Engineer: What is the target?

Analyst: It is an OLD protein-like TOPRIM domain-containing protein from Gammaproteobacteria, and the sequence may cover just one domain. The site is a largely hydrophobic patch of helices and loops, with acidic residues at its edges.

Engineer: Here is the target: MISKNNSTIAASEGCSNCINDAWDDMGYRMSILPAESFFSNCVFLVEGPSELLFYQELATITGIDLDYYNITILSVDGIQFEVYTSILNALEIPWVMRTDNDVSKVPCKDEKNLAGINRCMKIAGKVPYPPKDLITTANTVVKDGTWLNASDKINPKGIYLSKIDLESDLALEMPIELMAYTKKDNIDDSVKYIQTKKAIRMREFLLQNKAKLKDIQMGELIKPLNHAKQIVEGLHRDA

And here is the starting design, a 76-residue minibinder: SLERQIKQIVYRSHALYMQYLQRGLTKGELREFERLVRQLRSAARRMERINPRFGRRVRKIAQGFRKFYEYARRNL

Predicted starting complex, target first:
């Protein structure tokens, strides 16, 4: 509940219908944005802290000066991407995003939802993909061409889908460096190792290997950063 | 400059908004917030004549803060 006298006035969940109506209000939703993002030329939305660390370092090493371009990277930390994109759209703040290729079992059915793809389709305003069978994984979605088909629809809108997730995709682009860091003799165990303590182990990996990030500047992982840069360069020309 | 003035107003308005969510506002702080919203709306109109895209963004920010102010005021 909200206190009004000389005490605190705070929003509260579980209040009356009047407060629920206010929750659809743009004023309330603005609370999810740090103040600096209001003035960004572009916001890059990422899944969590390990992505934030990775993309800050990748931008630095590849010469994409985030301060110069005024690009803000924001971790959504489990909040739905659509909450962020709806506010950014309402404020006319350009954005790009990268999200995991989640494949989840539909409760009480023998099928899998392409949850990551369909998150992207919803944000893009495009028709969702139908469910697939129980053997479906992110890998089968990549191998059967579905990942590429979805990516072709969403990438022009600044929406980027991992093939699997950050750590698995990093293993595809930097397998030697990842195995050297983890001391594992295969990719799968290396991915599992870094994923056990994501942000901590991403930081350690980056300390060892940041200079080598320039070697992936033509790969898949950097594409949302290049897109953000292109958006900002377009704003400068239109100004 | 007008741009610097806008940024100062937005940063202070956002700080009061975040403070409201954490501990609420005093009546004096709520009055300050109202003044900031009025100033921001005026600055947005001036900015729209100079830089229409940025000015529109500032106007939308001001609209969001105004809706919050009206919500907070009704719950006094």
């Amino acid at each position: 509940m909200i206190s009004k006298n000389n005490s605190t006035i705070a929003a509260s969940e579980g209040c009356s219908n009047c407060i629920n109506d206010a929750w659809d209000d743009m004023g309330y939703r603005m609370s999810i944005l740090p103040a600096e993002s209001f003035f960004s030329n572009c916001v890059f939305l990422v899944e969590g802290p390990s992505e934030l660390l990775f993309y800050q370092e990748l931008a630095t090493i590849t010469g994409i000066d985030l301060d110069y371009y005024n690009i803000t990277i924001l971790s959504v930390d489990g909040i739905q991407f659509e909450v962020y994109t709806s506010i950014l759209n309402a404020l006319e703040i350009p954005w790009v995003m990268r999200t995991d290729n989640d494949v989840s079992k539909v409760p009480c059915k023998d099928e899998k939802n392409l949850a990551g793809i369909n998150r992207c389709m919803k944000i893009a305003g495009k028709v969702p993909y139908p469910p697939k069978d129980l053997i479906t994984t992110a890998n089968t979605v990549v191998k059967d061409g579905t990942w590429l088909n979805a990516s072709d629809k969403i990438n022009p809108k600044g929406i980027y889908l991992s093939k699997i997730d950050l750590e698995s995709d990093l293993a595809l682009e930097m397998p030697i460096e990842l195995m050297a860091y983890t001391k594992k003799d295969n990719i799968d165990d290396s991915v599992k190792y870094i994923q056990t303590k994501k942000a901590i182990r991403m930081r350690e990996f980056l300390l060892q290997n940041k200079a080598k990030l320039k070697d992936i500047q033509m790969g898949e992982l950097i594409k949302p950063l290049n897109h953000a840069k292109q958006i900002v360069e377009g704003l400068h020309r239109d100004a | 400059s007008l741009e610097r003035q806008i940024k100062q107003i937005v940063y202070r308005s956002h700080a009061l908004y975040m403070q409201y969510l954490q501990r609420g506002l005093t009546k004096g702080e709520l009055r300050e917030f109202e003044r900031l919203v009025r100033q921001l709306r005026s600055a947005a109109r001036r900015m729209e004549r100079i830089n229409p895209r940025f000015g529109r963004r500032v106007r939308k920010i001001a609209q969001g803060f105004r809706k919050f102010y009206e919500y907070a005021r009704r719950n006094l």

What are we judging binding by?

Analyst: Every structure and outcome here is computed, not measured. The binder is modelled with its first and third helices facing the target, and each design is compared with the best design so far.

Engineer: Start with Tyr11Gly/Leu76Asp. Binder Tyr11 rests against target Ala35 and Phe39, while Leu76 only grazes target Ile9.

Analyst: The pair is predicted to impair binding. Neither new residue keeps a steady contact, and the binder shifts. Glycine removes an aromatic surface and tends to destabilize helices, so it is the likelier cause, though the mutations are not separated.

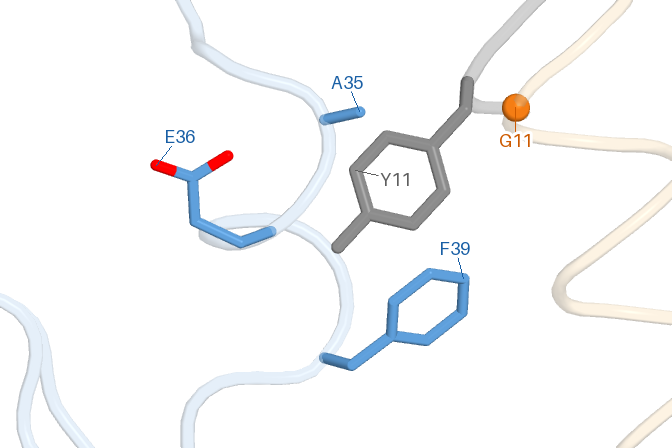
Tyr11Gly near target Ala35, Glu36 and Phe39, with the old side chain gray, the new one orange and target residues blue. Dashes in these pictures mark polar contacts in a single prediction; the text goes by what most predictions agree on, which may be fewer bonds.

Engineer: What about Arg57Ala/Lys60Arg? Arg57 hydrogen-bonds to the backbone of target Phe38, Ser40 and Glu92 and touches Ile93. Lys60 lies against target Leu91 and Glu92.

Analyst: Binding is predicted to be greatly impaired, and the binder can no longer be placed reliably. Lys60Arg keeps its charge, so I suspect the loss of Arg57, whose hydrogen bonds an alanine side chain cannot make.

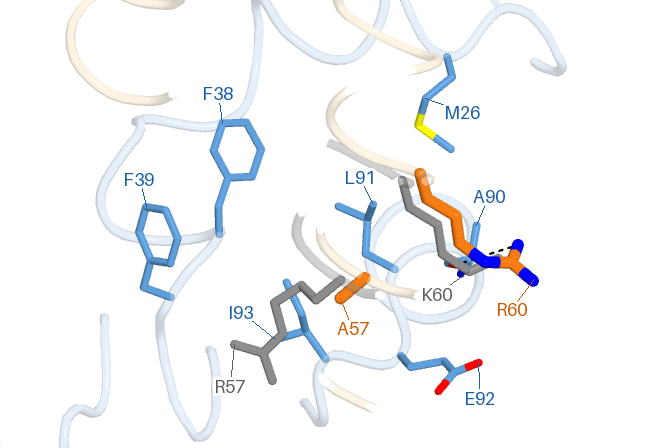
Arg57Ala/Lys60Arg with target Phe38, Phe39, Leu91, Glu92 and Ile93.

Engineer: And Ser13Ala/Tyr17Leu? Ser13 has no steady contact. Tyr17 hydrogen-bonds to the backbone of target Gly27, Tyr28 and Ser31, and leans on Tyr28, Met30 and Ser31.

Analyst: These mutations are predicted to improve binding greatly, giving a new best design so far. The binder shifts, and Leu17 sits against target Met30 and Ser31 without the hydrogen bonds. The smaller leucine may allow a better fit, while Ala13, still out of contact, may stabilize the first helix. Either could be responsible.

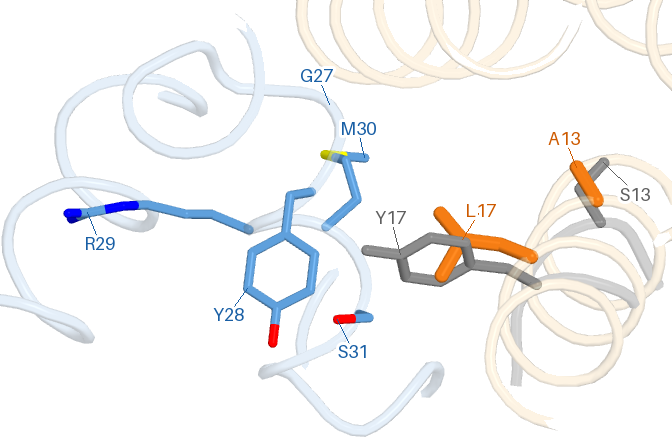
Ser13Ala/Tyr17Leu beside the target stretch from Gly27 to Ser31.

Engineer: Building on that, take Leu17Tyr/Phe68Pro. Leu17 touches target Met30 and Ser31, and Phe68 brushes target Gly27.

Analyst: This design is predicted to impair binding. In a shifted pose, Tyr17 regains a hydrogen bond to target Gly27, and both new residues reach target Trp23. Proline probably disturbs the third helix, so this does not settle whether leucine beats tyrosine at position 17.

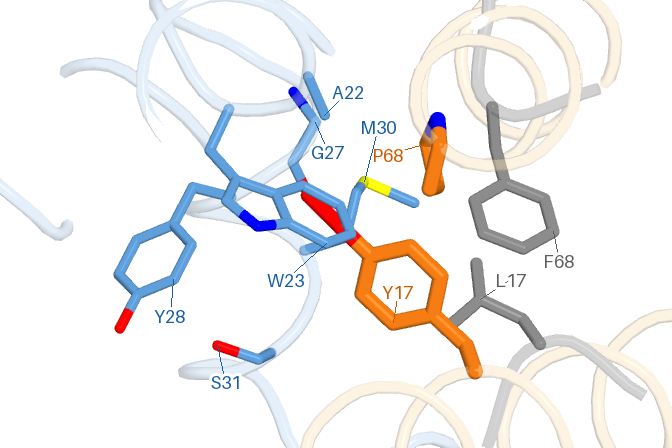
Leu17Tyr/Phe68Pro with target Trp23, Gly27, Met30 and Ser31.

Engineer: How does Arg53Glu/Ile61Val fare? Arg53 touches target Leu235, and Ile61 touches target Phe38.

Analyst: Predicted binding stays about the same, so neither is kept. Glu53 only skims target Leu235, but Val61 still meets Phe38, and binder Arg57 gains a hydrogen bond to the target's Leu91 backbone. A smaller hydrophobic residue seems tolerable at 61.

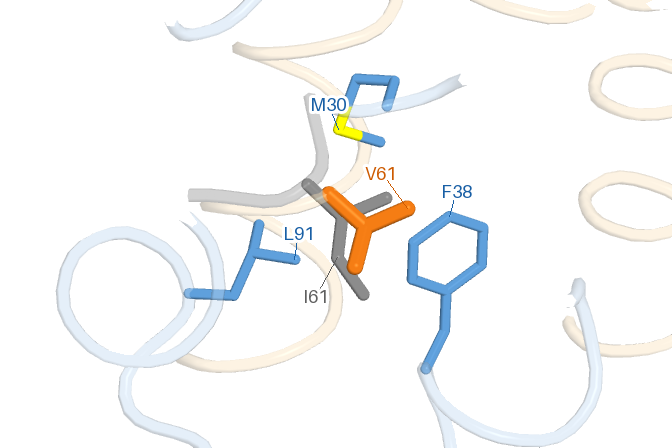
Ile61Val with target Met30, Phe38 and Leu91.

Engineer: Glu48Ala is in the second helix, where Glu48 has no steady target contact.

Analyst: It is predicted to leave binding essentially unchanged. Ala48 also stays clear of the target. The pose moves and binder Tyr71 leaves target Ala22, apparently at little cost.

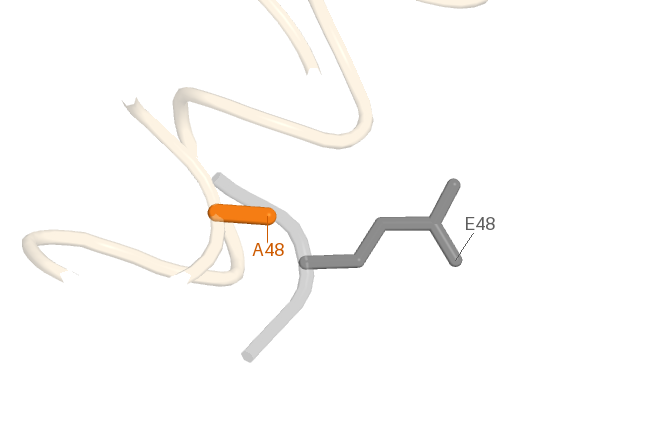
Glu48Ala, with no target residue close enough to draw.

Engineer: What of Glu3Tyr? Glu3, early in the first helix, has no steady target contact.

Analyst: That mutation is predicted to improve binding and joins the best design so far. Tyr3 now lies against target Phe39, as does binder Ile6, although Tyr71 loses target Ala22. Replacing a charged side chain with an aromatic one probably extends the hydrophobic cover over Phe39.

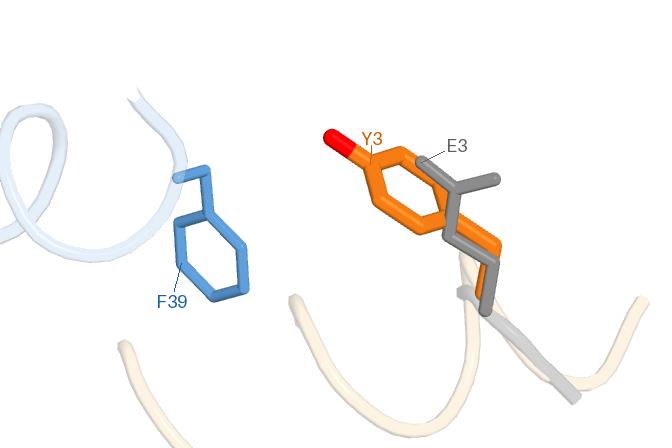
Glu3Tyr beside target Phe39.

Engineer: From there, consider Ile6Val/Tyr20Met. Ile6 touches target Phe39, and Tyr20 has no steady partner in this pose.

Analyst: Little change in binding is predicted. Met20 finds no partner, Val6 only grazes target Phe39, and Tyr3 loses its contact there. That cautions against explaining the previous gain by Tyr3's contact alone.

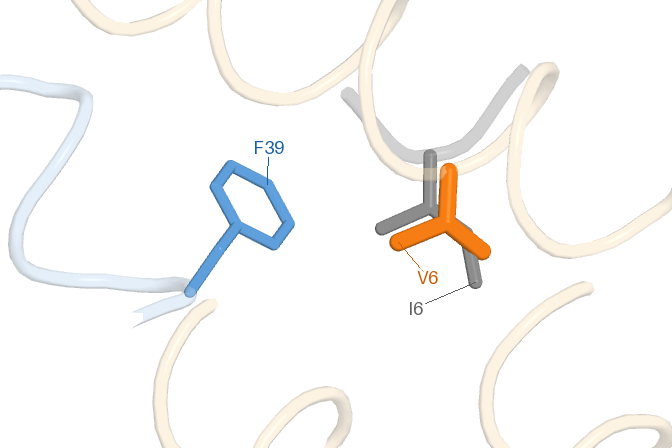
Ile6Val beside target Phe39.

Engineer: And Arg23Lys? Arg23 sits in a binder loop with no steady target contact.

Analyst: Binding is predicted to hold about level. The pose shifts, but Lys23 keeps the positive charge and likewise stays unengaged.

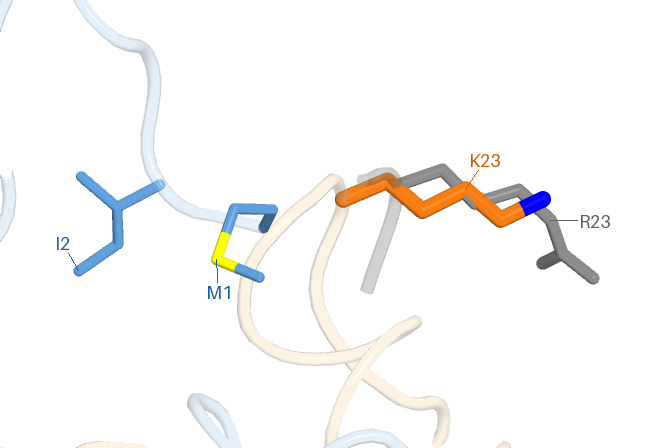
Arg23Lys near target Met1 and Ile2.

Engineer: What about Arg23Ser, replacing that same unengaged arginine?

Analyst: Again, predicted binding hardly moves. Ser23 makes no steady contact, which suggests that neither length nor charge matters much here.

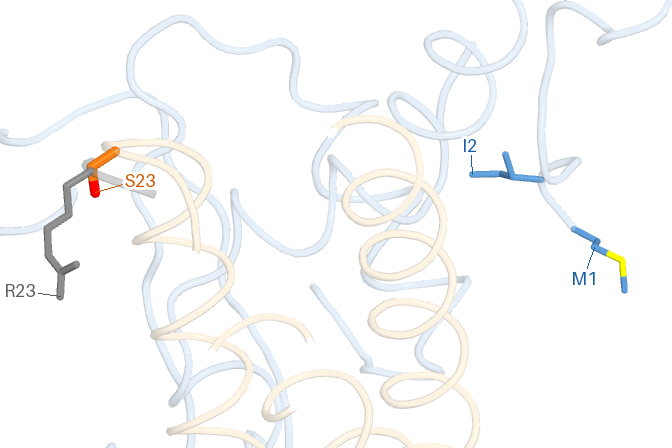
Arg23Ser near target Met1 and Ile2.

Engineer: Take Arg57Tyr/Ile61Val. Arg57 now hydrogen-bonds to the backbone of target Phe38 and Ser40 and touches Ile93. Ile61 lies against target Phe38 and Leu91.

Analyst: Together they are predicted to impair binding severely. Tyr57 keeps the bond to target Phe38 and touches Leu91, but loses Ser40. Val61 moves to target Met30, and binder Arg56 loses its salt bridge to target Glu92. Since valine was tolerated earlier, the rigid, uncharged tyrosine is the stronger suspect.

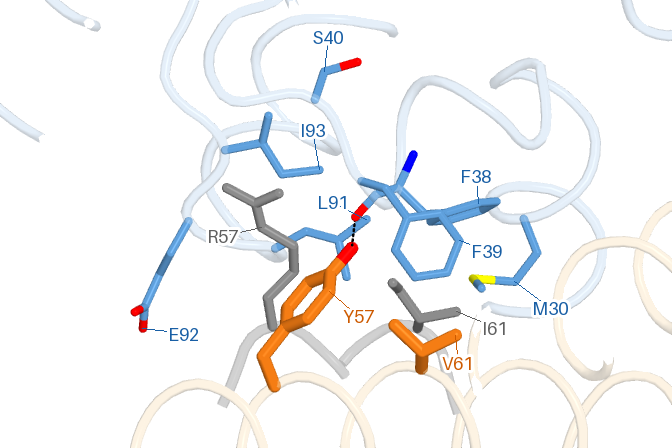
Arg57Tyr/Ile61Val with target Met30, Phe38, Ser40, Leu91 and Glu92.

Engineer: And Arg57Ser/Phe65Trp? Arg57 has those same contacts, and Phe65 rests on target Met30.

Analyst: Here too, binding is predicted to be heavily impaired. The binder shifts, with Ser57 hydrogen-bonding to the target's Leu91 backbone and Trp65 meeting target Phe38. Binder Arg53 and Lys60 also gain backbone bonds, without making up the loss. Serine is probably too short to replace arginine, though tryptophan's bulk may contribute.

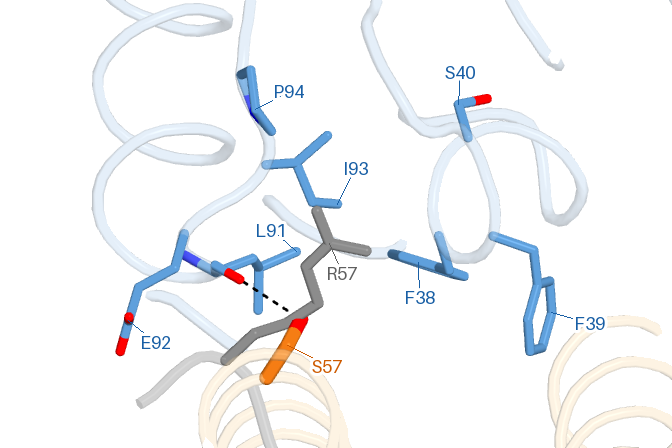
Arg57Ser with target Phe38, Ser40, Leu91 and Ile93.

Engineer: How about Asn75Tyr? Asn75, at the end of the third helix, has no steady target contact.

Analyst: It is predicted to make little difference to binding. The pose shifts and Tyr75 brushes target Ile9, probably too lightly to matter.

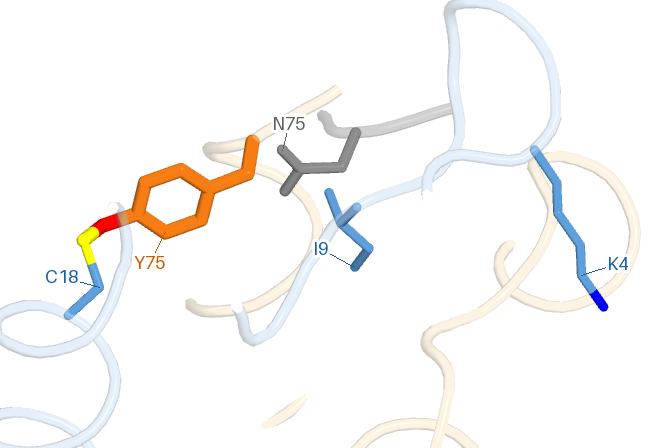
Asn75Tyr near target Lys4, Ile9 and Cys18.

Engineer: Consider Lys7Phe/Arg23Met. Lys7 lies against target Phe39, and Arg23 has no steady partner.

Analyst: The combination is predicted to impair binding. Phe7 still touches target Phe39, and Met23 grazes target Ala10 and Ala11. As the binder shifts, Tyr3 loses target Phe39 and Ile61 loses target Leu91. Position 23 tolerated other mutations, so I suspect the new ring crowds the area around Phe39, but it is not tested alone.

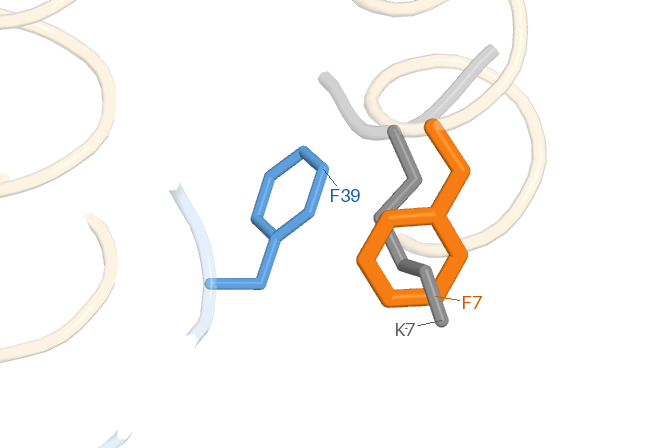
Lys7Phe beside target Phe39.

Engineer: What does Arg57Met do by itself? It replaces the arginine bonded to the target's Phe38 and Ser40 backbone and touching Ile93.

Analyst: On its own, it is predicted to impair binding sharply. Met57 still touches target Ile93, but the hydrogen bonds vanish, the pose shifts, and binder Tyr3, Arg56 and Ile61 lose contacts. Methionine offers length without hydrogen-bond donors or charge. Arginine's guanidinium group therefore appears to anchor the binder, which fits every replacement tried here.

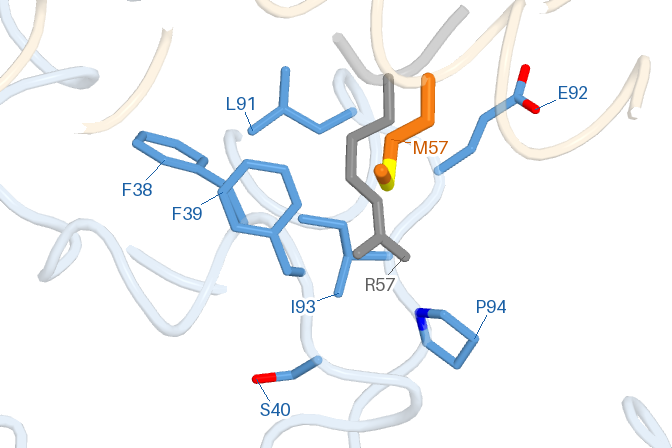
Arg57Met with target Phe38, Ser40, Glu92 and Ile93.

Engineer: And Lys67Glu? Lys67 touches target Trp23 and forms a salt bridge with target Asp24.

Analyst: Predicted binding is roughly unchanged. In a shifted pose, Glu67 touches target Met26 and sits near the like charge of target Asp25. The contacts do not explain why this costs so little, though exposed salt bridges often contribute weakly.

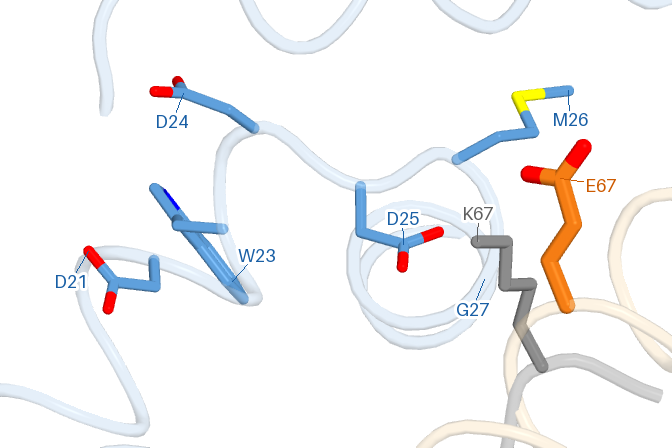
Lys67Glu with target Trp23, Asp24, Asp25 and Met26.

Engineer: Which design is best overall?

Analyst: The one carrying Glu3Tyr/Ser13Ala/Tyr17Leu, which is predicted to bind far better than the start, with a confidently modelled interface.

Its sequence is: SLYRQIKQIVYRAHALLMQYLQRGLTKGELREFERLVRQLRSAARRMERINPRFGRRVRKIAQGFRKFYEYARRNL

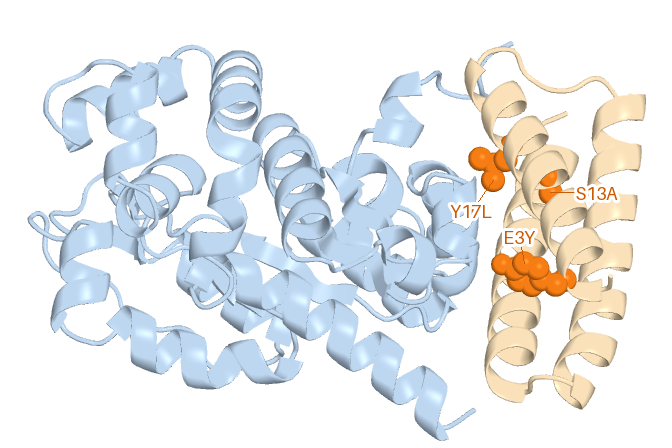
The final complex, with the target pale blue, the binder pale orange and side chains that differ from the start as orange spheres.

Engineer: So what does this target want from a binder?

Analyst: Above all, the predictions favor arginine at binder position 57, hydrogen-bonded to the backbone of target Phe38 and Ser40. Nearby, binder Arg56 and Lys60 form salt bridges with target Glu92, though neither is tested alone.

They also favor hydrophobic cover over target Phe38 and Phe39. Binder Tyr3, Ile6, Val10, Tyr11, Phe54 and Ile61 supply it, along with Lys7 and His14, which also bonds to the target's Leu33 backbone. Tyrosine at 3 is favored on its own, while leucine at 17, beside target Ser31, and alanine at 13 are supported only as a pair.

The predictions argue against replacing Arg57 and, less certainly, against glycine at 11, proline at 68 or phenylalanine at 7. Binder positions 23, 48, 67 and 75 look permissive, but the single mutations tried there bring no predicted gain.